# Side-chain replacements in a minibinder against a BFN domain-containing protein

The target is a bacterial BFN domain-containing protein.

Target sequence: MVQVELSKIIIDEKRQDQIIVLKEKNGDRQLPIVIGFLEASSIKMKLAGVEPPRPMTHDLLVSTFEGLDAKLERLIIDKMVNNTFHAKLEFKTKGGEIRIIDARPSDGIALAVRTSAAIFVEEDVLKKAAITKIE

Starting binder sequence: NHLSKMDRYRLRTLNIILRYGENMGNKELFEIVKSLLEEVRQGKISPKDALFEVWKSGLIPDYQ

Predicted starting complex, target first:
Amino acid sequence: MVQVELSKIIIDEKRQDQIIVLKEKNGDRQLPIVIGFLEASSIKMKLAGVEPPRPMTHDLLVSTFEGLDAKLERLIIDKMVNNTFHAKLEFKTKGGEIRIIDARPSDGIALAVRTSAAIFVEEDVLKKAAITKIE
Amino acid sequence: NHLSKMDRYRLRTLNIILRYGENMGNKELFEIVKSLLEEVRQGKISPKDALFEVWKSGLIPDYQ
């Protein structure tokens, strides 16, 4: 798997479908992912440093798993099924156990930006879906 | 040529960017994406290469 980071977020509040772009940390491949408005807005608010007066859903999720002594270690975008990207949240628990939770990439990214968890994409997904220089 | 599932996803992405350019009043982005979509329709460029040109244009800045 290859480490990526958030490169671009494209939000059109008049539309349901938004775009986030992940870029290889040490490479040129970029992965555009179509996501929902609510998840895109959540990501953008965190990245812009906007503090809501009450915790929103993704803030509450972070407080919940951290309050239960679980740490989000990695987000892994692991496969594409019927043009839908799948992801896994990798948590480390208090006892040092690893727990894997299925998630949408949009929610995983919203959690990763809040926790600074590293984001990874499986090579197979990048080969299928990434944009790179023409050769 | 048959468009792959990935190429249809990329066309969806381009159309979202087109609408974003229009709705945000970014005429330069709108016109570039419109032109790239016409080139794709004509078979001059792939959807993948059209998306790369949009990124390369710098009209959608990296998040900072």
């Amino acid at each position: 798997m290859v480490q990526v980071e958030l490169s671009k977020i494209i939000i059109d509040e008049k539309r349901q479908d938004q775009i986030i772009v992940l870029k290889e940390k040490n490479g040129d491949r970029q992965l555009p992912i179509v996501i929902g408005f609510l998840e895109a807005s959540s990501i953008k608010m965190k990245l812009a440093g906007v503090e809501p007066p009450r915790p929103m859903t993704h803030d509450l999720l972070v407080s919940t798993f951290e309050g239960l002594d679980a740490k989000l270690e990695r987000l892994i975008i692991d496969k594409m099924v019927n043009n839908t990207f799948h992801a896994k949240l990798e948590f480390k628990t208090k006892g040092g156990e690893i727990r894997i939770i299925d998630a949408r990439p949009s929610d995983g990214i919203a959690l990763a930006v809040r926790t600074s968890a590293a984001i990874f994409v499986e090579e197979d997904v990048l080969k299928k879906a990434a944009i790179t220089k023409i050769e | 040529n048959h468009l792959s599932k990935m190429d249809r996803y990329r066309l969806r992405t381009l159309n979202i960017i087109l609408r974003y350019g229009e709705n945000m009043g970014n005429k330069e982005l709108f016109e570039i994406v419109k032109s790239l979509l016409e080139e794709v329709r004509q078979g001059k460029i792939s959807p993948k290469d059209a998306l790369f040109e949009v990124w390369k244009s710098g009209l959608i800045p990296d998040y900072q």

All structures and outcomes described here are computed predictions, not laboratory measurements.

## The binder's helices and C-terminal loop

Design 1 makes the replacements W55E and Y63M in the starting binder, which serves as the template, the best design so far. W55, on helix 3, lies against target K8, I10, V21, Q30, P32 and I131, while loop residue Y63 hydrogen-bonds to the backbone of target S7, L47 and A48. The pair is predicted to weaken binding greatly. E55 forms a salt bridge with target K8 and a hydrogen bond to Q30 but loses the hydrophobic contacts, and M63 keeps only the S7 hydrogen bond. Either loss could be responsible.

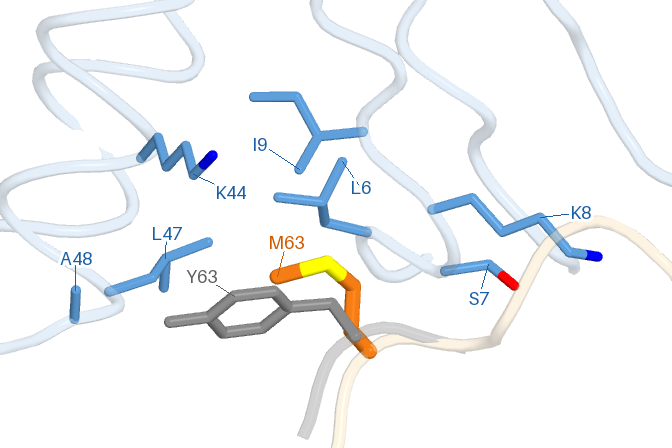
Y63M beside target S7, K8, L47 and A48, with the old side chain gray, the new one orange and target residues blue. Throughout, dashed lines are the polar contacts of just the one model drawn; the text goes by what most predictions agree on, which may be fewer bonds.

Design 2 combines R10E and R12H on helix 1. R10 hydrogen-bonds to the backbone of target K128 and touches I131; R12 forms a salt bridge with target D17 and rests on V34. This design comes out behind in the prediction. E10 has no lasting contact, and H12 keeps target V34 but offers D17 only a hydrogen bond. The lost charge pair is a plausible cost, although the replacements are not separated.

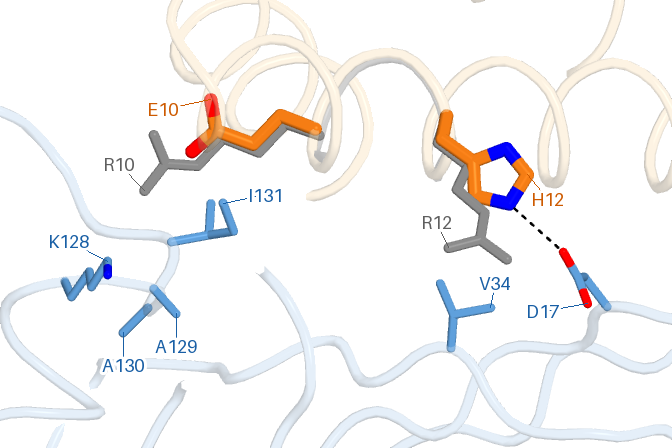
R12H and R10E with target D17, V34, K128 and I131.

Design 3 introduces I16R and N23D. In the template, I16 sits against target D17, I19 and V34, and N23 hydrogen-bonds to target D12 while touching K14. The calculation strongly disfavors the pair. The binder can no longer be placed reliably, so its new contacts are unknown. A charge at the largely hydrophobic position 16 may be poorly tolerated.

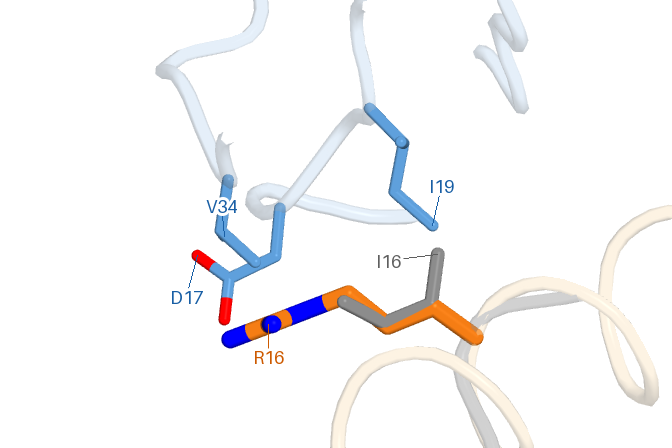
I16R, laid onto the template's pose, near target D17, I19 and V34.

Design 4 carries I60P in the loop, where the isoleucine touches target K8 and I10 and its backbone hydrogen-bonds to K8. It ranks lower than the template. P60 only grazes target K8, and new hydrogen bonds elsewhere, from binder K5 to target N82 and binder W55 to target Q30, do not compensate. Proline lacks an amide hydrogen and restricts the backbone, which probably disturbs the loop's fit along the target strand.

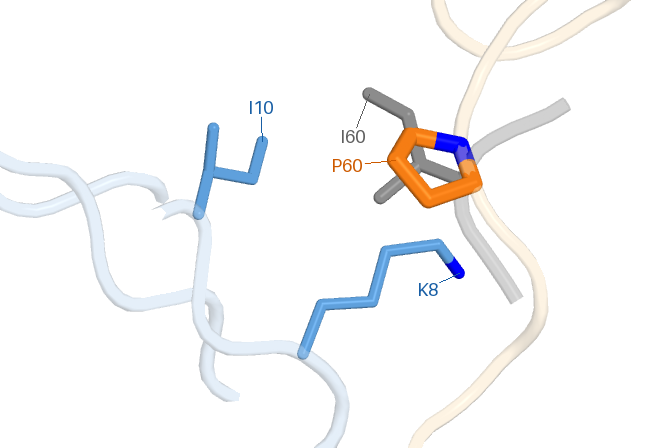
I60P next to target K8 and I10.

## Aromatic and aliphatic contacts of helices 1 and 3

Design 5 makes the single replacement Y9M. The tyrosine lies among target V34, M80, N83 and F85 and hydrogen-bonds to the V34 backbone. Predicted binding is much weaker, and no dependable bound arrangement emerges. Methionine is hydrophobic but has neither a flat ring nor a hydroxyl, which suggests that this site needs more than nonpolar bulk.

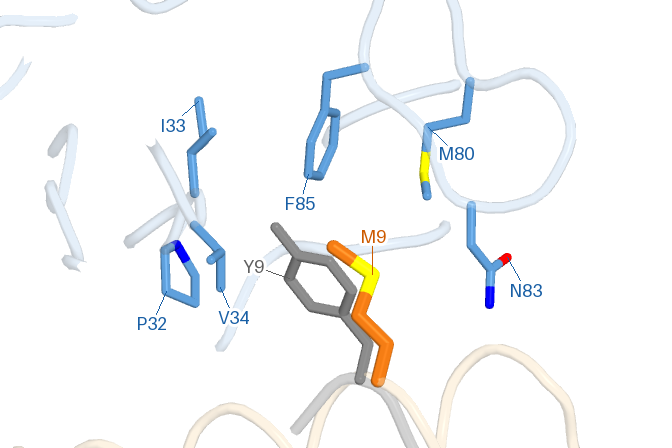
Y9M among target V34, M80, N83 and F85.

In design 6, W55H changes the ring that spans target K8, I10, V21, Q30, P32 and I131. The replacement is disfavored by the calculation. H55 reaches only target V21 and I131. A small, polar ring is probably a poor match for this mostly nonpolar patch.

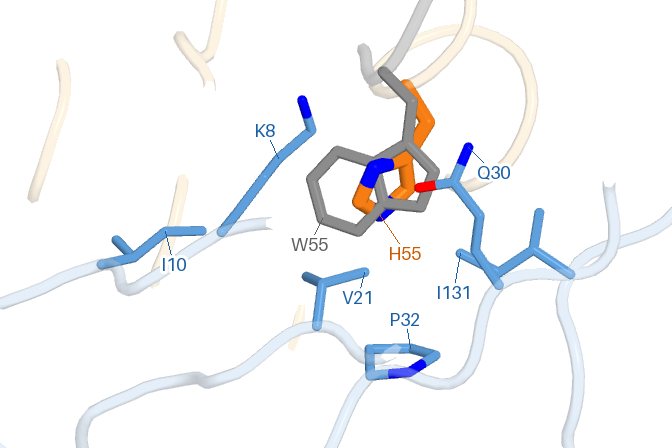
W55H with target K8, I10, V21, Q30, P32 and I131.

Design 7 applies I17F to a helix 1 residue that meets target I10 and I19. It falls far behind in the prediction. The binder's placement becomes uncertain, so contacts cannot explain the result, but a rigid phenyl ring may be too bulky for the space beside the target isoleucines.

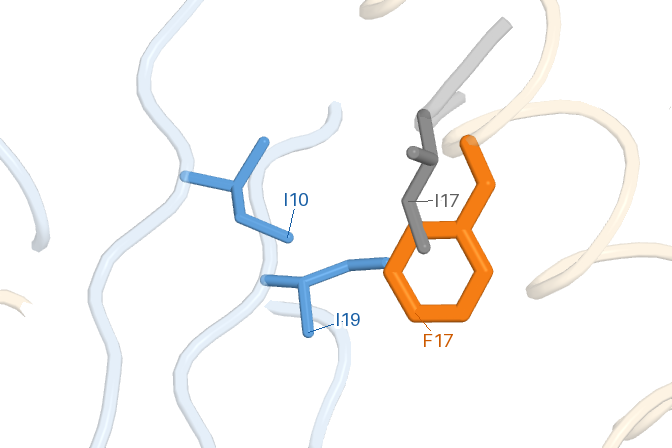
I17F facing target I10 and I19.

Design 8 pairs R10N with F52W. R10 hydrogen-bonds to the backbone of target K128 and touches I131, and F52, on helix 3, lies along target I131, T132 and K133. Together they are predicted to strengthen binding, and this design becomes the template. N10 hardly reaches target I131, whereas W52 keeps the phenylalanine's contacts and extends to target I134. Wider coverage of the target's C-terminal segment is a likely reason, though neither replacement is tested alone. The R10 hydrogen bond appears dispensable.

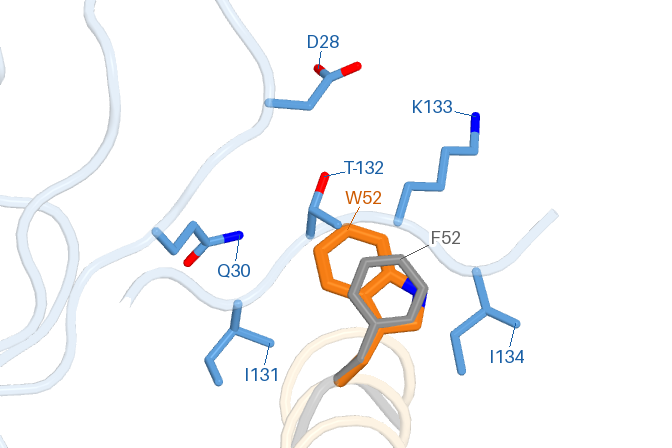
F52W along target I131, T132, K133 and I134.

Design 9 adds Y20K and L51M to the new template. Y20 covers target I10, I11 and D12, and L51 touches target I131. The result ranks far lower, with no trustworthy model of the complex. Removing the aromatic surface at position 20 may contribute, but its effect cannot be separated from that of the more flexible methionine.

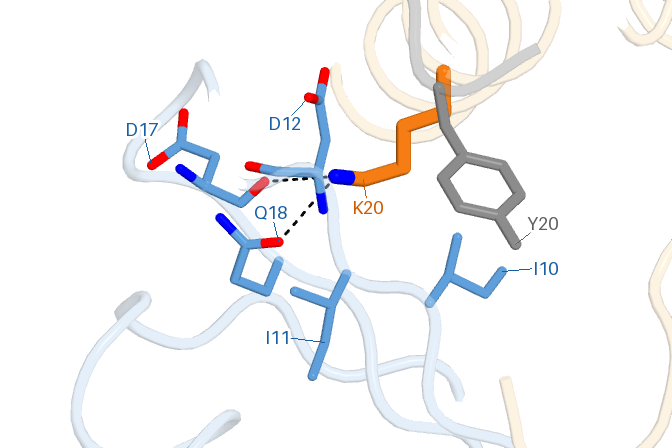
Y20K near target I10, I11 and D12.

Design 10 combines I17F with W52F, altering the isoleucine beside target I10 and I19 and the tryptophan along target I131 to I134. The calculation disfavors it heavily, and the binding mode is unresolved. Because I17F alone has the same effect in design 7, crowding at position 17 is the likelier cause, although the smaller ring at 52 may add to it.

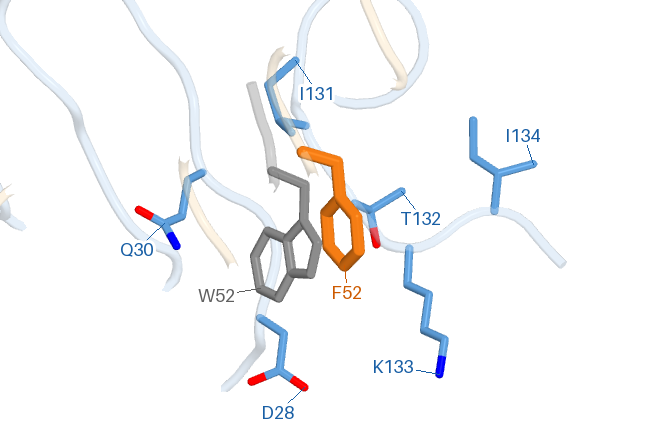
W52F beside target residues I131 to I134.

## The target's D12 loop and the patch around V21

Design 11 contains N23D and E53L. N23 hydrogen-bonds to target D12 and touches K14, while E53 makes only glancing contact with target I134. This design comes out ahead in the prediction, and both replacements are carried forward. D23 loses the hydrogen bond and sits near the like charge of target D12, but gains a salt bridge with target R15. L53 settles against target I134, and binder M24 now reaches target D12. The new charge pair, the added hydrophobic contact or both may outweigh the repulsion.

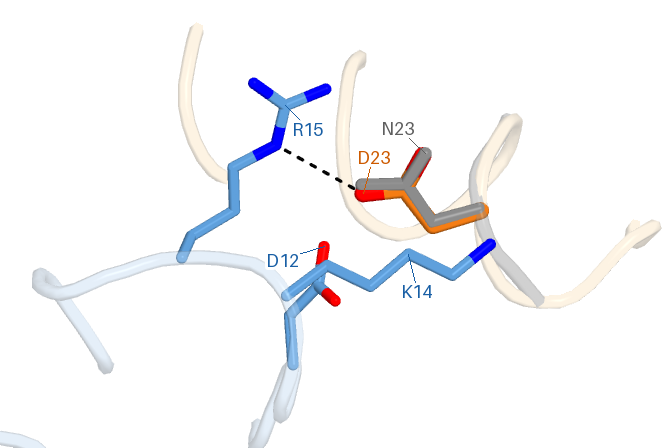
N23D with target D12, K14 and R15.

Design 12 makes Y20K alone, replacing the ring that lies over target I10, I11 and D12. It is predicted to weaken binding. K20 still touches target I10 and D12 and hydrogen-bonds to the I11 backbone, but binder M24 loses its contact with D12. A flexible, charged chain apparently covers this surface less well than a ring does, even with the added hydrogen bond.

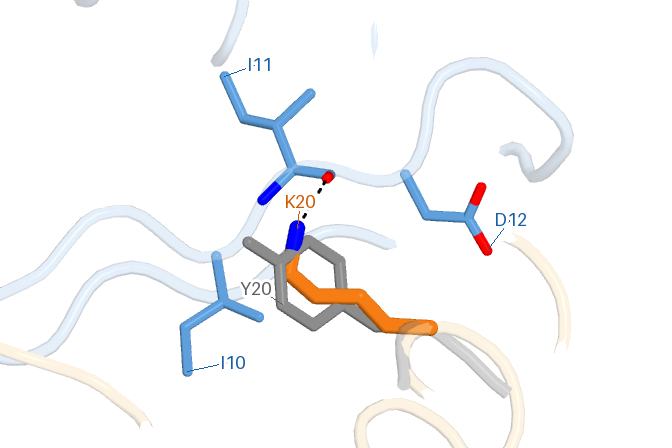
Y20K against target I10, I11 and D12.

Design 13 introduces W55F. In the current template, the tryptophan touches target K8, V21 and Q30. The calculation favors the replacement, and the design becomes the template. F55 gives up target K8, keeps V21 and Q30, and adds P32 and I131, while binder K48 gains a hydrogen bond to target T132. Taken with the glutamate and histidine variants, this suggests that the patch prefers a nonpolar ring and that fit matters more than size.

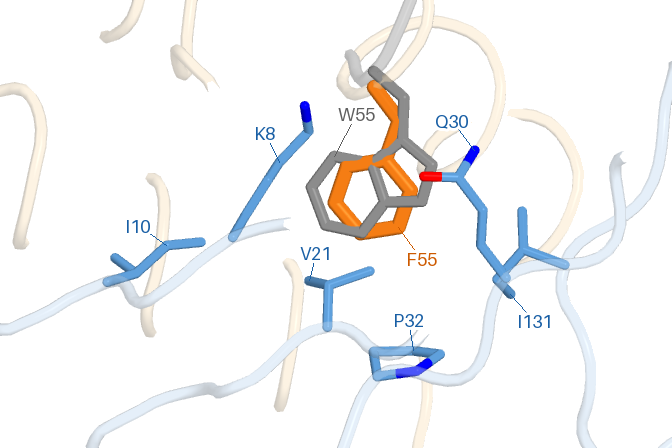
W55F among target K8, V21, Q30, P32 and I131.

## Contacts around target D17, K8 and V34

Design 14 isolates I16R at the position that rests on target D17, I19 and V34. It ranks lower. R16 forms a salt bridge with target D17 but leaves V34. Binder R12 also loses target V34, and binder T13 and I17 lose target I19. The charge pair seems to come at the expense of hydrophobic packing along helix 1.

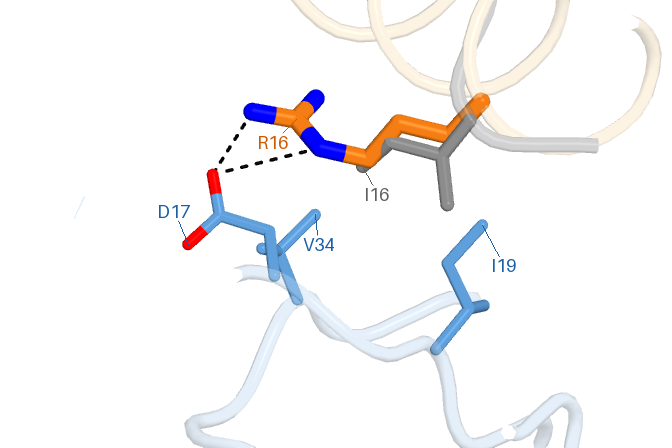
I16R beside target D17, I19 and V34.

In design 15, I60D replaces the loop residue that touches target K8 and I10 and makes a backbone hydrogen bond to K8. The prediction puts it behind the template. D60 forms a salt bridge with target K8, but the backbone bond and the I10 contact disappear. Proline loses the same features, so they probably matter more here than charge pairing.

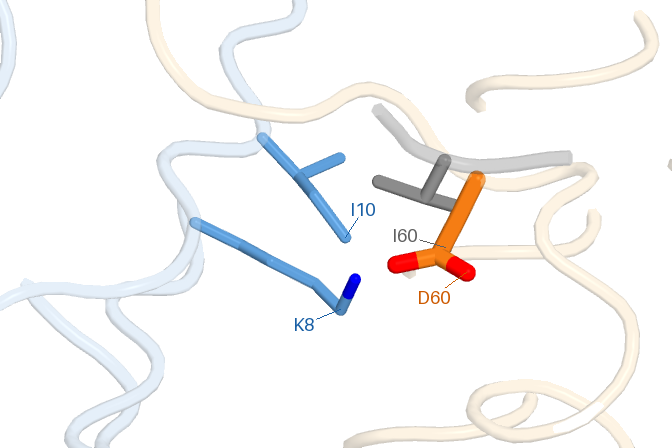
I60D near target K8 and I10.

Design 16 joins I16R with D49N. I16 contacts target D17, I19 and V34, and D49 contacts target I134. The combination is predicted to weaken binding. N49 keeps its contact, whereas R16 hydrogen-bonds to the backbone of target D17, leaves V34 and approaches the like charge of target R15. The hydrogen bonds from binder K48 and I60 also vanish. Given design 14, the arginine probably suffices to explain the result, and the effect of D49N is unclear.

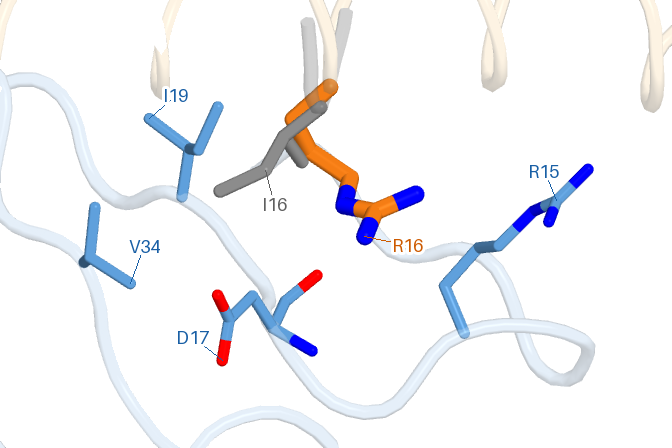
I16R with target R15, D17, I19 and V34.

Design 17 makes Y9T and D62L. Y9 hydrogen-bonds to the backbone of target V34 and lies against V34, M80, N83 and F85, while D62 forms a salt bridge with target K8. The design ranks far lower. T9 makes only a hydrogen bond to target N83, L62 touches target S7 and K8 without a charge pair, and binder I60 loses its backbone bond. Loss of the ring is a likely major cost, as with Y9M, though the loop change may contribute.

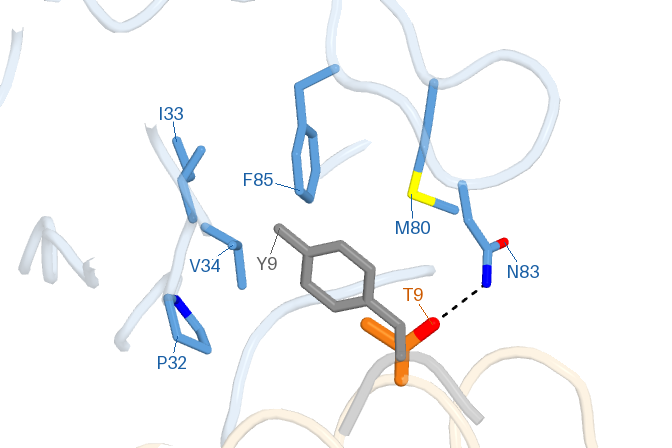
Y9T near target V34, M80, N83 and F85.

Design 18 combines Y9F with L51F. Y9 occupies the site around target V34, M80, N83 and F85, and L51 touches target I131. The pair is disfavored by the calculation. F9 keeps most of the ring contacts but loses target M80 and the hydrogen bond to V34. F51 reaches target P32 as binder F55 loses it, and the backbone bond from binder I60 is gone. The missing hydroxyl, competition between neighboring rings or both could be responsible.

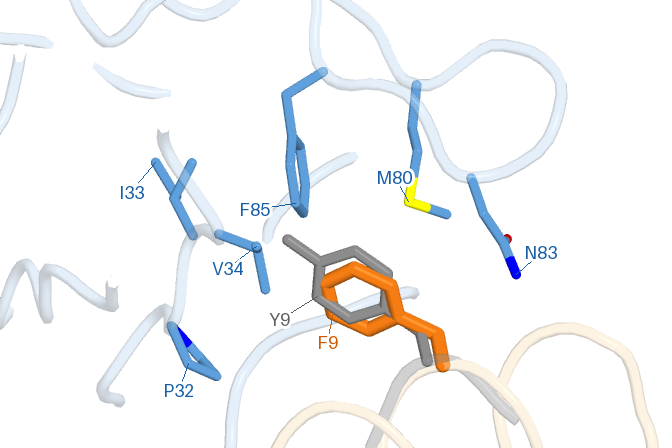
Y9F with target V34, M80, N83 and F85.

Design 19 carries M24R and F55W. M24 touches target D12, and F55 lies against target V21, Q30, P32 and I131. It comes out behind in the prediction. R24 gains a hydrogen bond to the backbone of target I11 and a salt bridge with E13, but lies near the positive charge of target K44. W55 trades target P32 and I131 for K8, and binder K48 and I60 lose their hydrogen bonds. Undoing the favored W55F probably accounts for at least part of the decline.

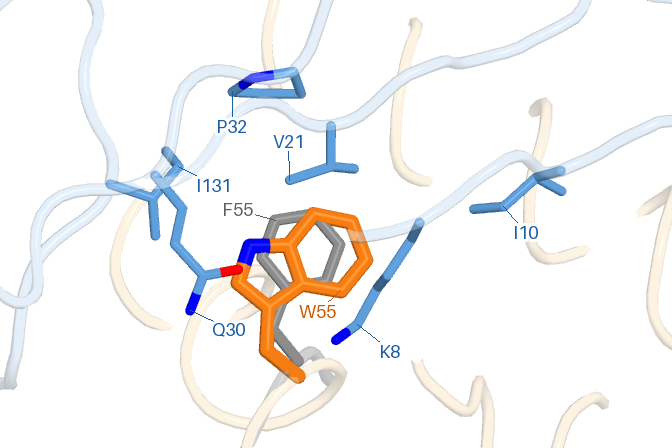
F55W beside target K8, V21, Q30, P32 and I131.

## The resulting interface

The best design overall is design 13, which carries R10N, N23D, F52W, E53L and W55F. It ranks far above the starting binder, and its interface is predicted with confidence.

Final binder sequence: NHLSKMDRYNLRTLNIILRYGEDMGNKELFEIVKSLLEEVRQGKISPKDALWLVFKSGLIPDYQ

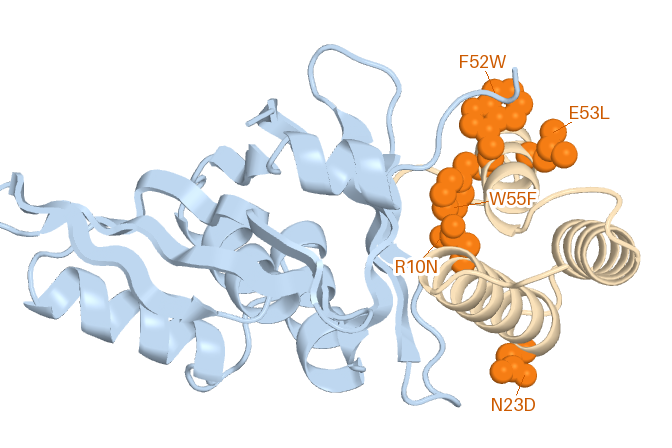
The whole final complex, with the target pale blue, the binder pale orange and side chains that differ from the start as orange spheres.

On binder helix 1, the predictions favor tyrosine at position 9, where it fills the site around target M80 and F85 and bonds to the V34 backbone. They also favor isoleucines at 16 and 17 against target I19, and an aromatic ring at 20 over target I10 and I11. Charged residues accompany this core, with binder R12 paired to target D17 and binder D23 to target R15, although neither is varied alone.

On helix 3, the clearest preference is phenylalanine at 55, facing target V21, P32 and I131. Tryptophan at 52 and leucine at 53 add hydrophobic contact with target I134, each as part of a favored pair. In the binder's loop, the predictions favor keeping I60 with its backbone bond to target K8, and are consistent with keeping D62 and Y63 beside target K8 and S7.

The calculations disfavor removing the rings at binder positions 9 and 20, placing a bulky ring at 17, polar residues at 55 and proline at 60. They also disfavor exchanging hydrophobic packing for a salt bridge: R16 and D60 each find an opposite charge on the target, yet each is predicted to weaken binding.